Researcher: The site on this bacterial addiction module antidote protein sets aromatic rings and small alanines beside acidic side chains, mostly on helices. A binder has to deal with greasy surface and negative charge at once.

The target sequence is: MTSRSHDEWLREQLASDHEFMVEYLQAAFEESDTEDELLLALRAVVEAKGISKVAKTSGVKRESLSRALSPGGNPTLHTLAGVFKTLGLKISVHDAQGNDHDHPIMA

The starting nanobody is: DVQLVESGGGVVQPGGSLRLSCVASGYRLILLDMGWYRQAPGKEREKVAHISGGGDTDYADSAKGRFTISRDESKNTVYLQMNSLRPEDTAAYYCRADIYAGGRDYWGQGTLVTVSS

In silico complex, binder last:
């Protein structure tokens, strides 16, 4: 008869384990079928860190951040960049083909 | 992507035991909400047991007290220990994984369990 909900466990992991948070967001970008699924994952991280705190540090209003990360939201690149910087993350890209060792691109 | 490979199914007598294994690839188990489902001929697929990324377990009433779900994080493997098997446990058993982010779910190919005298 445990009383801890799954959502409570996830929030604690996202708040306290930076490597888990990074892997969680990486999975969200790779595995989401819809933009809303990605937004919900970003919202989960932002809520775990404190939405008011993240908004303040990212230079956006709390209400705007909350709305942007809700279903049907459309955060600007500026907002997302601010959020990722606040989280200590950088955005990067990679080849969707997954050619880790067979991509002999000239420098 | 996640790939799930089940093994351990077979034919056993009533009262016997089997241990099913599901090896996951693509993500560590802590990022996966995993479970075992089964489908008997002519019936709908039903949940048997579930284990969260945090290790919390849940069982269908038909499994309580007889089945145990567990995991080995070093092998990225989830197990279903099935004891006191009954003929009504005969089914194809499927491993399922939900990734906490993104909403996708994945299924294994299934492993057949037959309980017969």
């Amino acid at each position: 008869m445990t009383s801890r909900s799954h959502d409570e466990w996830l929030r604690e992991q996202l708040a306290s384990d930076h490597e888990f948070m990074v892997e969680y967001l990486q999975a969200a970008f790779e595995e989401s079928d819809t933009e809303d699924e990605l937004l919900l994952a970003l919202r989960a991280v932002v809520e775990a860190k404190g939405i008011s705190k993240v908004a303040k540090t990212s230079g956006v209003k709390r209400e705007s951040l909350s709305r942007a990360l809700s279903p049907g939201g459309n955060p600007t690149l500026h907002t997302l960049a601010g959020v990722f910087k606040t989280l200590g993350l950088k955005i990067s890209v990679h080849d969707a083909q997954g050619n880790d060792h067979d991509h002999p691109i000239m420098a | 992507d996640v790939q799930l490979v089940e093994s351990g199914g077979g034919v056993v007598q009533p009262g016997g035991s089997l241990r099913l294994s599901c090896v996951a690839s693509g993500y560590r188990l802590i990022l996966l909400d995993m479970g075992w489902y089964r489908q008997a001929p002519g019936k709908e697929r039903e949940k048997v047991a579930h284990i969260s990324g945090g290790g919390d377990t849940d069982y269908a009433d038909s499994a309580k007290g007889r089945f145990t779900i567990s995991r080995d994080e070093s092998k990225n493997t989830v197990y279903l220990q099935m004891n006191s098997l009954r003929p009504e446990d005969t089914a194809a058993y499927y491993c399922r994984a939900d990734i906490y982010a993104g909403g996708r779910d994945y299924w294994g190919q299934g492993t057949l369990v037959t309980v017969s005298s």

Modeller: All structures and binding effects here are computed predictions, with none measured in a laboratory. Numbering is sequential along each chain and follows no antibody scheme.

In the binder's CDR1 loop, Ile30 and Leu31 cover target Trp9, Phe20 and Tyr24, while Arg28 pairs with target Glu23. In CDR3, Tyr100 meets target His6, Trp9 and Tyr24. Binder Asp1, Tyr27, Ile99, Arg104 and Tyr106 surround target Glu31. Each variant is compared with the parent sequence, meaning the best design so far.

Researcher: Does R28H+A101L+Y106K strengthen the binder's hold?

Modeller: No, predicted binding gets much weaker. In the parent, Arg28 makes its salt bridge, Ala101 nestles against target Tyr24, Ala27 and Ala28, and Tyr106 hydrogen-bonds to target Glu31. The variant cannot be placed reliably. Leucine may crowd the alanine's niche, but the three effects are inseparable.

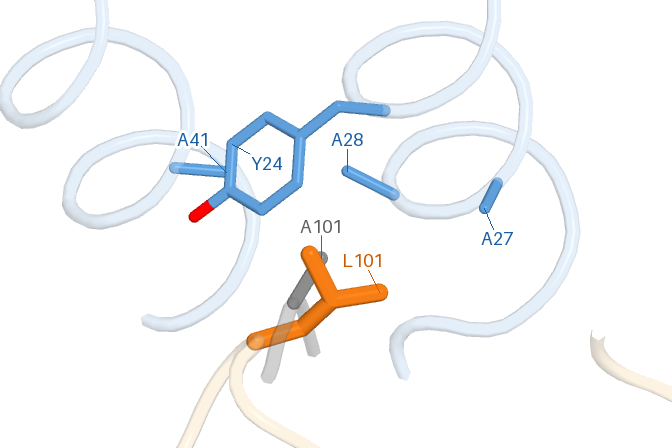
A101L beside target Tyr24, Ala27 and Ala28, with the old side chain gray, the new one orange and target residues blue. Only one of the repeated predictions is pictured each time, with dashes for its possible hydrogen bonds; the discussion ignores those that don't recur across predictions.

Researcher: Is I30S+I99R+G103Y a gain or a loss?

Modeller: A predicted loss. Binder Ile30 rests on target Trp9 and Phe20, Ile99 on target Glu31, and Gly103 grazes target Glu37. No dependable binding geometry emerges for the variant, so lost hydrophobic contact is only a possible cause.

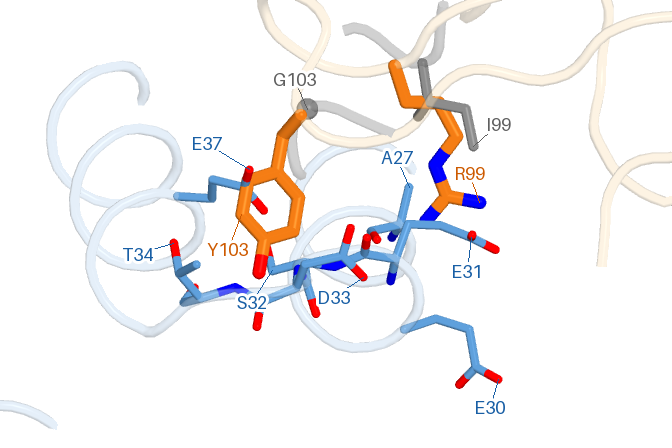
G103Y and I99R laid onto the parent's pose, near target Glu31, Ser32 and Glu37.

Researcher: Is I99L better, worse or the same as the parent sequence?

Modeller: About the same, as modelled. This CDR3 leucine keeps isoleucine's contact with target Glu31 and adds target Ala27, without evident benefit. Ile99 stays.

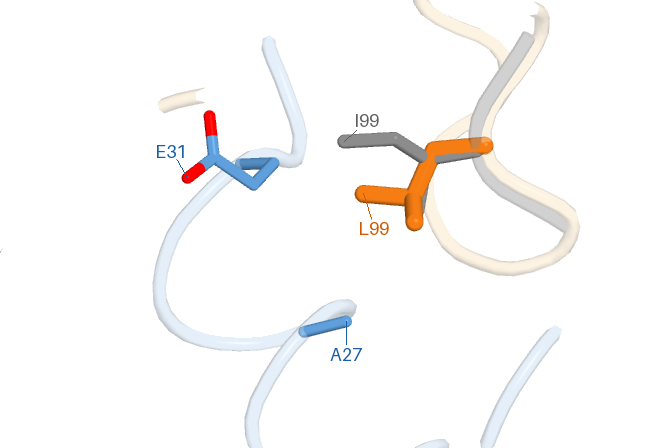
I99L beside target Ala27 and Glu31.

Researcher: Does S52A+G102T+R104K leave binding intact?

Modeller: Yes, and it greatly improves predicted binding. In CDR2, Ser52 only brushes target His6, and alanine has no lasting contact. In CDR3, Gly102 skims target Ser32 and Glu37, whereas threonine settles against target Glu31 and Ser32. Lys104 keeps arginine's salt bridge to target Asp33 but gives up its packing and its bonds to target Glu31.

Threonine may fill space that glycine leaves open, but the binder also shifts position, and no swap can take the credit alone. All three enter the parent sequence.

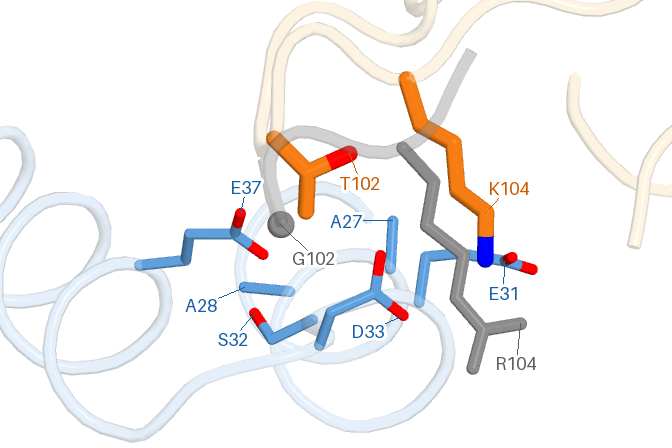
R104K and G102T near target Glu31, Ser32 and Asp33.

Researcher: Is G53L a favourable change?

Modeller: No, it is predicted to be strongly unfavourable. Gly53 in CDR2 hardly reaches target Trp9. Leucine lies against that ring, and binder Lys104 gains a salt bridge to target Glu31, but Tyr100 loses target Trp9 and Ala101 loses target Ala27. The added bulk seems to displace CDR3, so a new contact can cost more than it brings.

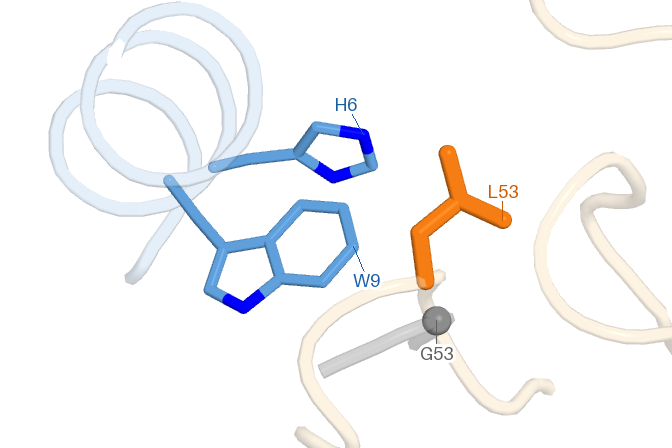
G53L beside target His6 and Trp9.

Researcher: Assess whether I30T is likely to gain or lose affinity.

Modeller: It is expected to lose affinity. Isoleucine spans target Trp9 and Phe20, while threonine keeps only the phenylalanine. A shorter, more polar side chain probably covers these rings less well.

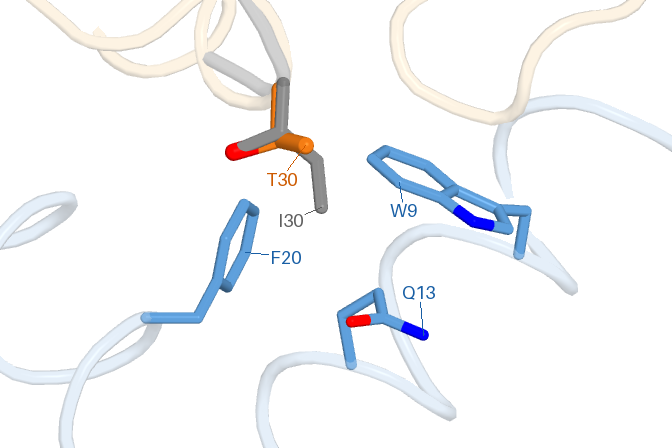
I30T near target Trp9, Gln13 and Phe20.

Researcher: Does A101S strengthen the hold on the target?

Modeller: No, modelled binding gets weaker. Serine still touches target Tyr24 and Ala28 and hydrogen-bonds to their backbone, but loses alanine's contact with target Ala27. Those bonds may not repay the cost of taking a hydroxyl out of water.

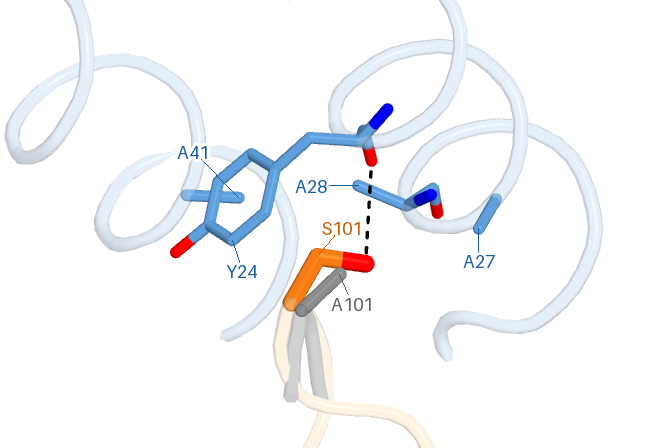
A101S among target Tyr24, Ala27 and Ala28.

Researcher: Would you call G53M+Y100E+A101M a gain or a loss?

Modeller: A large predicted loss. Met53 reaches target Trp9 and Phe20, Met101 keeps alanine's partners, and Lys104 gains a salt bridge to target Glu31. Binder Glu100 touches and hydrogen-bonds to target His6 but lacks tyrosine's contact with target Trp9. Charge beside the aromatic patch or methionine bulk could each be responsible.

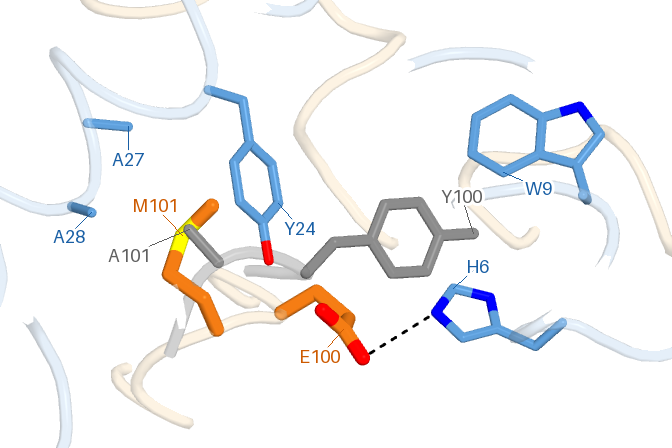
A101M and Y100E near target His6, Trp9, Tyr24 and Ala28.

Researcher: On the current parent sequence, is I99L better, worse or the same?

Modeller: Much the same again, by prediction. Leucine adds target Ala27 to the contact with target Glu31, and binder Lys104 now leans on target Asp33. Either isomer seems to serve, and the parent keeps isoleucine.

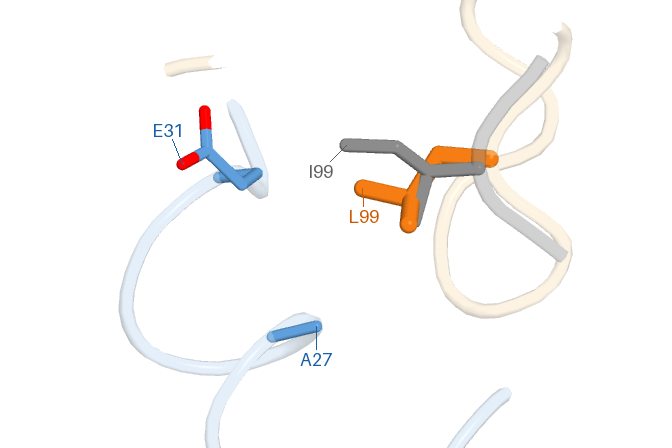
I99L with target Ala27 and Glu31.

Researcher: Does L31P leave binding intact?

Modeller: No, it severely impairs predicted binding. Leu31 lies across target Phe20, Glu23 and Tyr24, and the proline variant has no trustworthy placement. Proline has less reach and restricts the backbone, so it may both remove packing and distort CDR1.

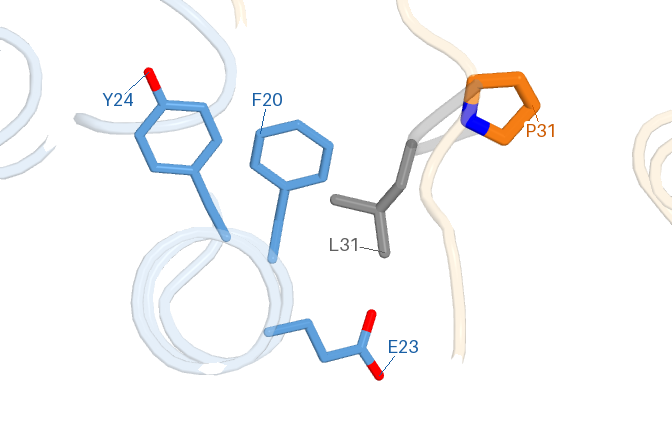
L31P beside target Phe20, Glu23 and Tyr24.

Researcher: Could you say whether G54S is favourable?

Modeller: Yes, it is computed to be favourable. Gly54 in CDR2 only grazes target Trp9, whereas serine rests against it. A small side chain apparently adds contact here without disturbing its neighbours. Ser54 joins the parent sequence.

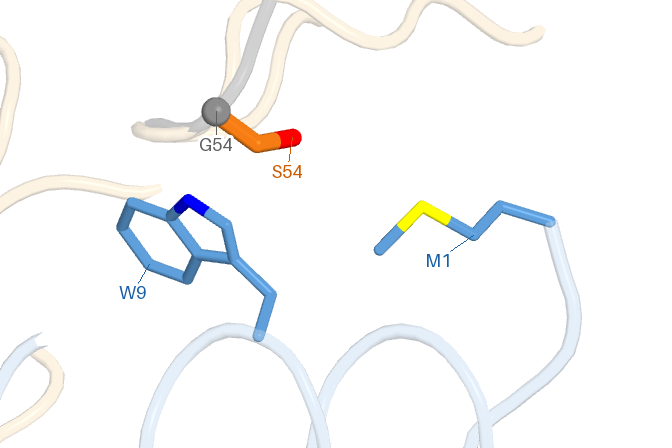
G54S near target Met1 and Trp9.

Researcher: Is Y100I likely to gain or lose affinity?

Modeller: It is expected to gain affinity. Tyrosine contacts target His6 and Trp9, while isoleucine contacts target Trp9 and Leu10. Binder Thr102 gains packing against target Ala28, as does Tyr106 against target Glu31, although Ala101 loses target Ala27. The branched hydrocarbon may fit this greasy patch better and let CDR3 resettle. Ile100 is carried forward.

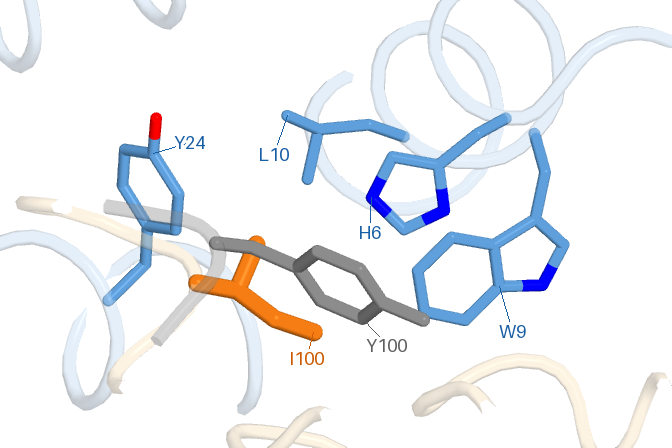
Y100I among target His6, Trp9, Leu10 and Tyr24.

Researcher: Does L31T+S54G+I100V strengthen binding?

Modeller: No, computed binding gets far weaker. Of leucine's partners, Thr31 keeps only target Phe20. Gly54 scarcely meets target Trp9, and Val100 trades target Trp9 and Leu10 for Tyr24. Every swap shrinks a side chain, so together they probably leave the hydrophobic surface poorly covered.

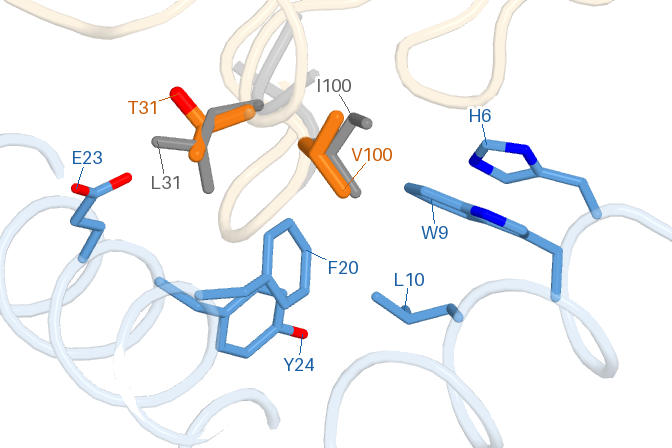
I100V and L31T near target Trp9, Leu10, Phe20 and Tyr24.

Researcher: Is K104L a gain or a loss, in your view?

Modeller: A loss, the prediction suggests. In this parent, Lys104 forms salt bridges with target Glu31 and Asp33. Leucine still touches that glutamate but cannot pair with either acid, which suggests that positive charge matters here.

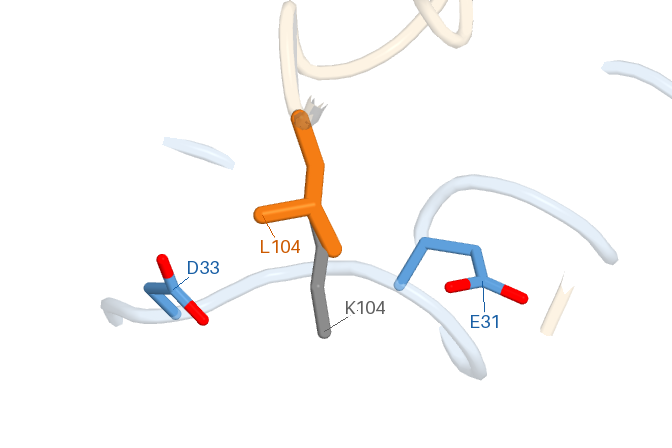
K104L beside target Glu31 and Asp33.

Researcher: Is R28V+D33S+S54V better, worse or the same as the parent sequence?

Modeller: Far worse, as modelled. Val28 cannot make arginine's salt bridge and hardly reaches target Glu23. The binder's own Asp33, in CDR1, brushes target His6, and serine there has no stable contact. Val54 stays on target Trp9, while binder Ile100 moves from target Leu10 to Tyr24. The lost charge pair is a plausible cause, though it is not isolated.

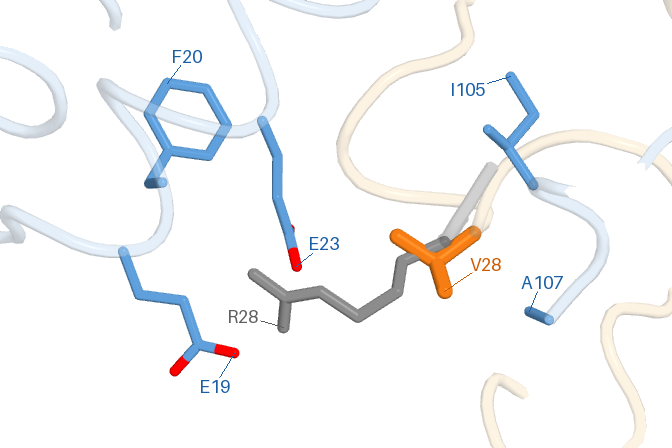
R28V near target Glu19, Phe20 and Glu23.

Researcher: Does L31K leave binding intact?

Modeller: No, predicted binding suffers badly. Leucine sits on target Phe20, Glu23 and Tyr24, but with lysine no convincing complex emerges. Despite the nearby acid, this position probably needs a nonpolar side chain against the rings.

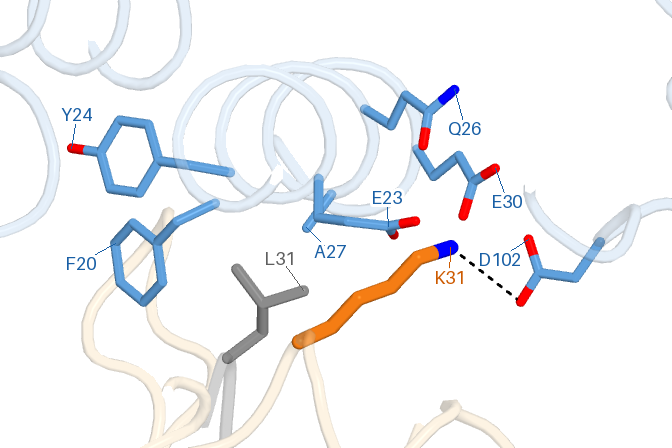
L31K near target Phe20, Glu23 and Tyr24.

Researcher: Is D33N in the binder favourable?

Modeller: It is predicted to be neutral. Asparagine drops the faint contact with target His6, and binder Tyr106 loses its packing against target Glu31, with little overall effect. The parent keeps its aspartate.

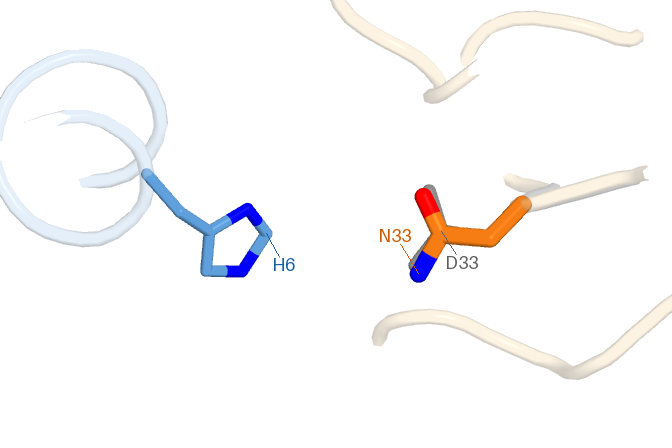
Binder D33N beside target His6.

Researcher: Which design comes out best overall?

Modeller: The one carrying S52A+G54S+Y100I+G102T+R104K. Its predicted binding is far better than the starting nanobody's, and its interface is modelled with confidence.

Its sequence is: DVQLVESGGGVVQPGGSLRLSCVASGYRLILLDMGWYRQAPGKEREKVAHIAGSGDTDYADSAKGRFTISRDESKNTVYLQMNSLRPEDTAAYYCRADIIATGKDYWGQGTLVTVSS

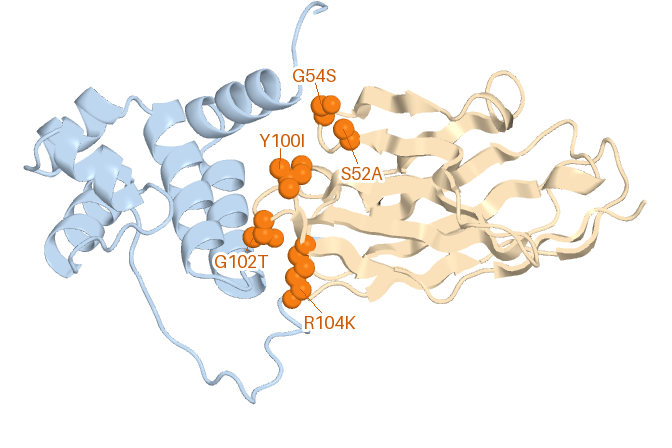
The final complex, with the target pale blue, the binder pale orange and side chains that differ from the start as orange spheres.

Researcher: What does this target want from a binder?

Modeller: The predictions favour hydrophobic cover over target Trp9, Leu10, Phe20 and Tyr24, supplied by binder Ile30, Leu31 and Ile100. Around these they favour small binder residues: glycine at 53, serine at 54 and alanine at 101.

For the acids, they favour a positive side chain at binder position 104, facing target Glu31 and Asp33, and probably Arg28 facing target Glu23. Binder Tyr27 and Tyr106 hydrogen-bond to target Glu31, and Thr102 packs beside it, though their separate contributions are unknown. Binder position 99 accepts isoleucine or leucine, and 33 accepts aspartate or asparagine.

The changes predicted to hurt the binder are a small polar residue at 30, proline or lysine at 31, bulk at 53, a hydroxyl or possibly bulk at 101, and loss of the charge at 104.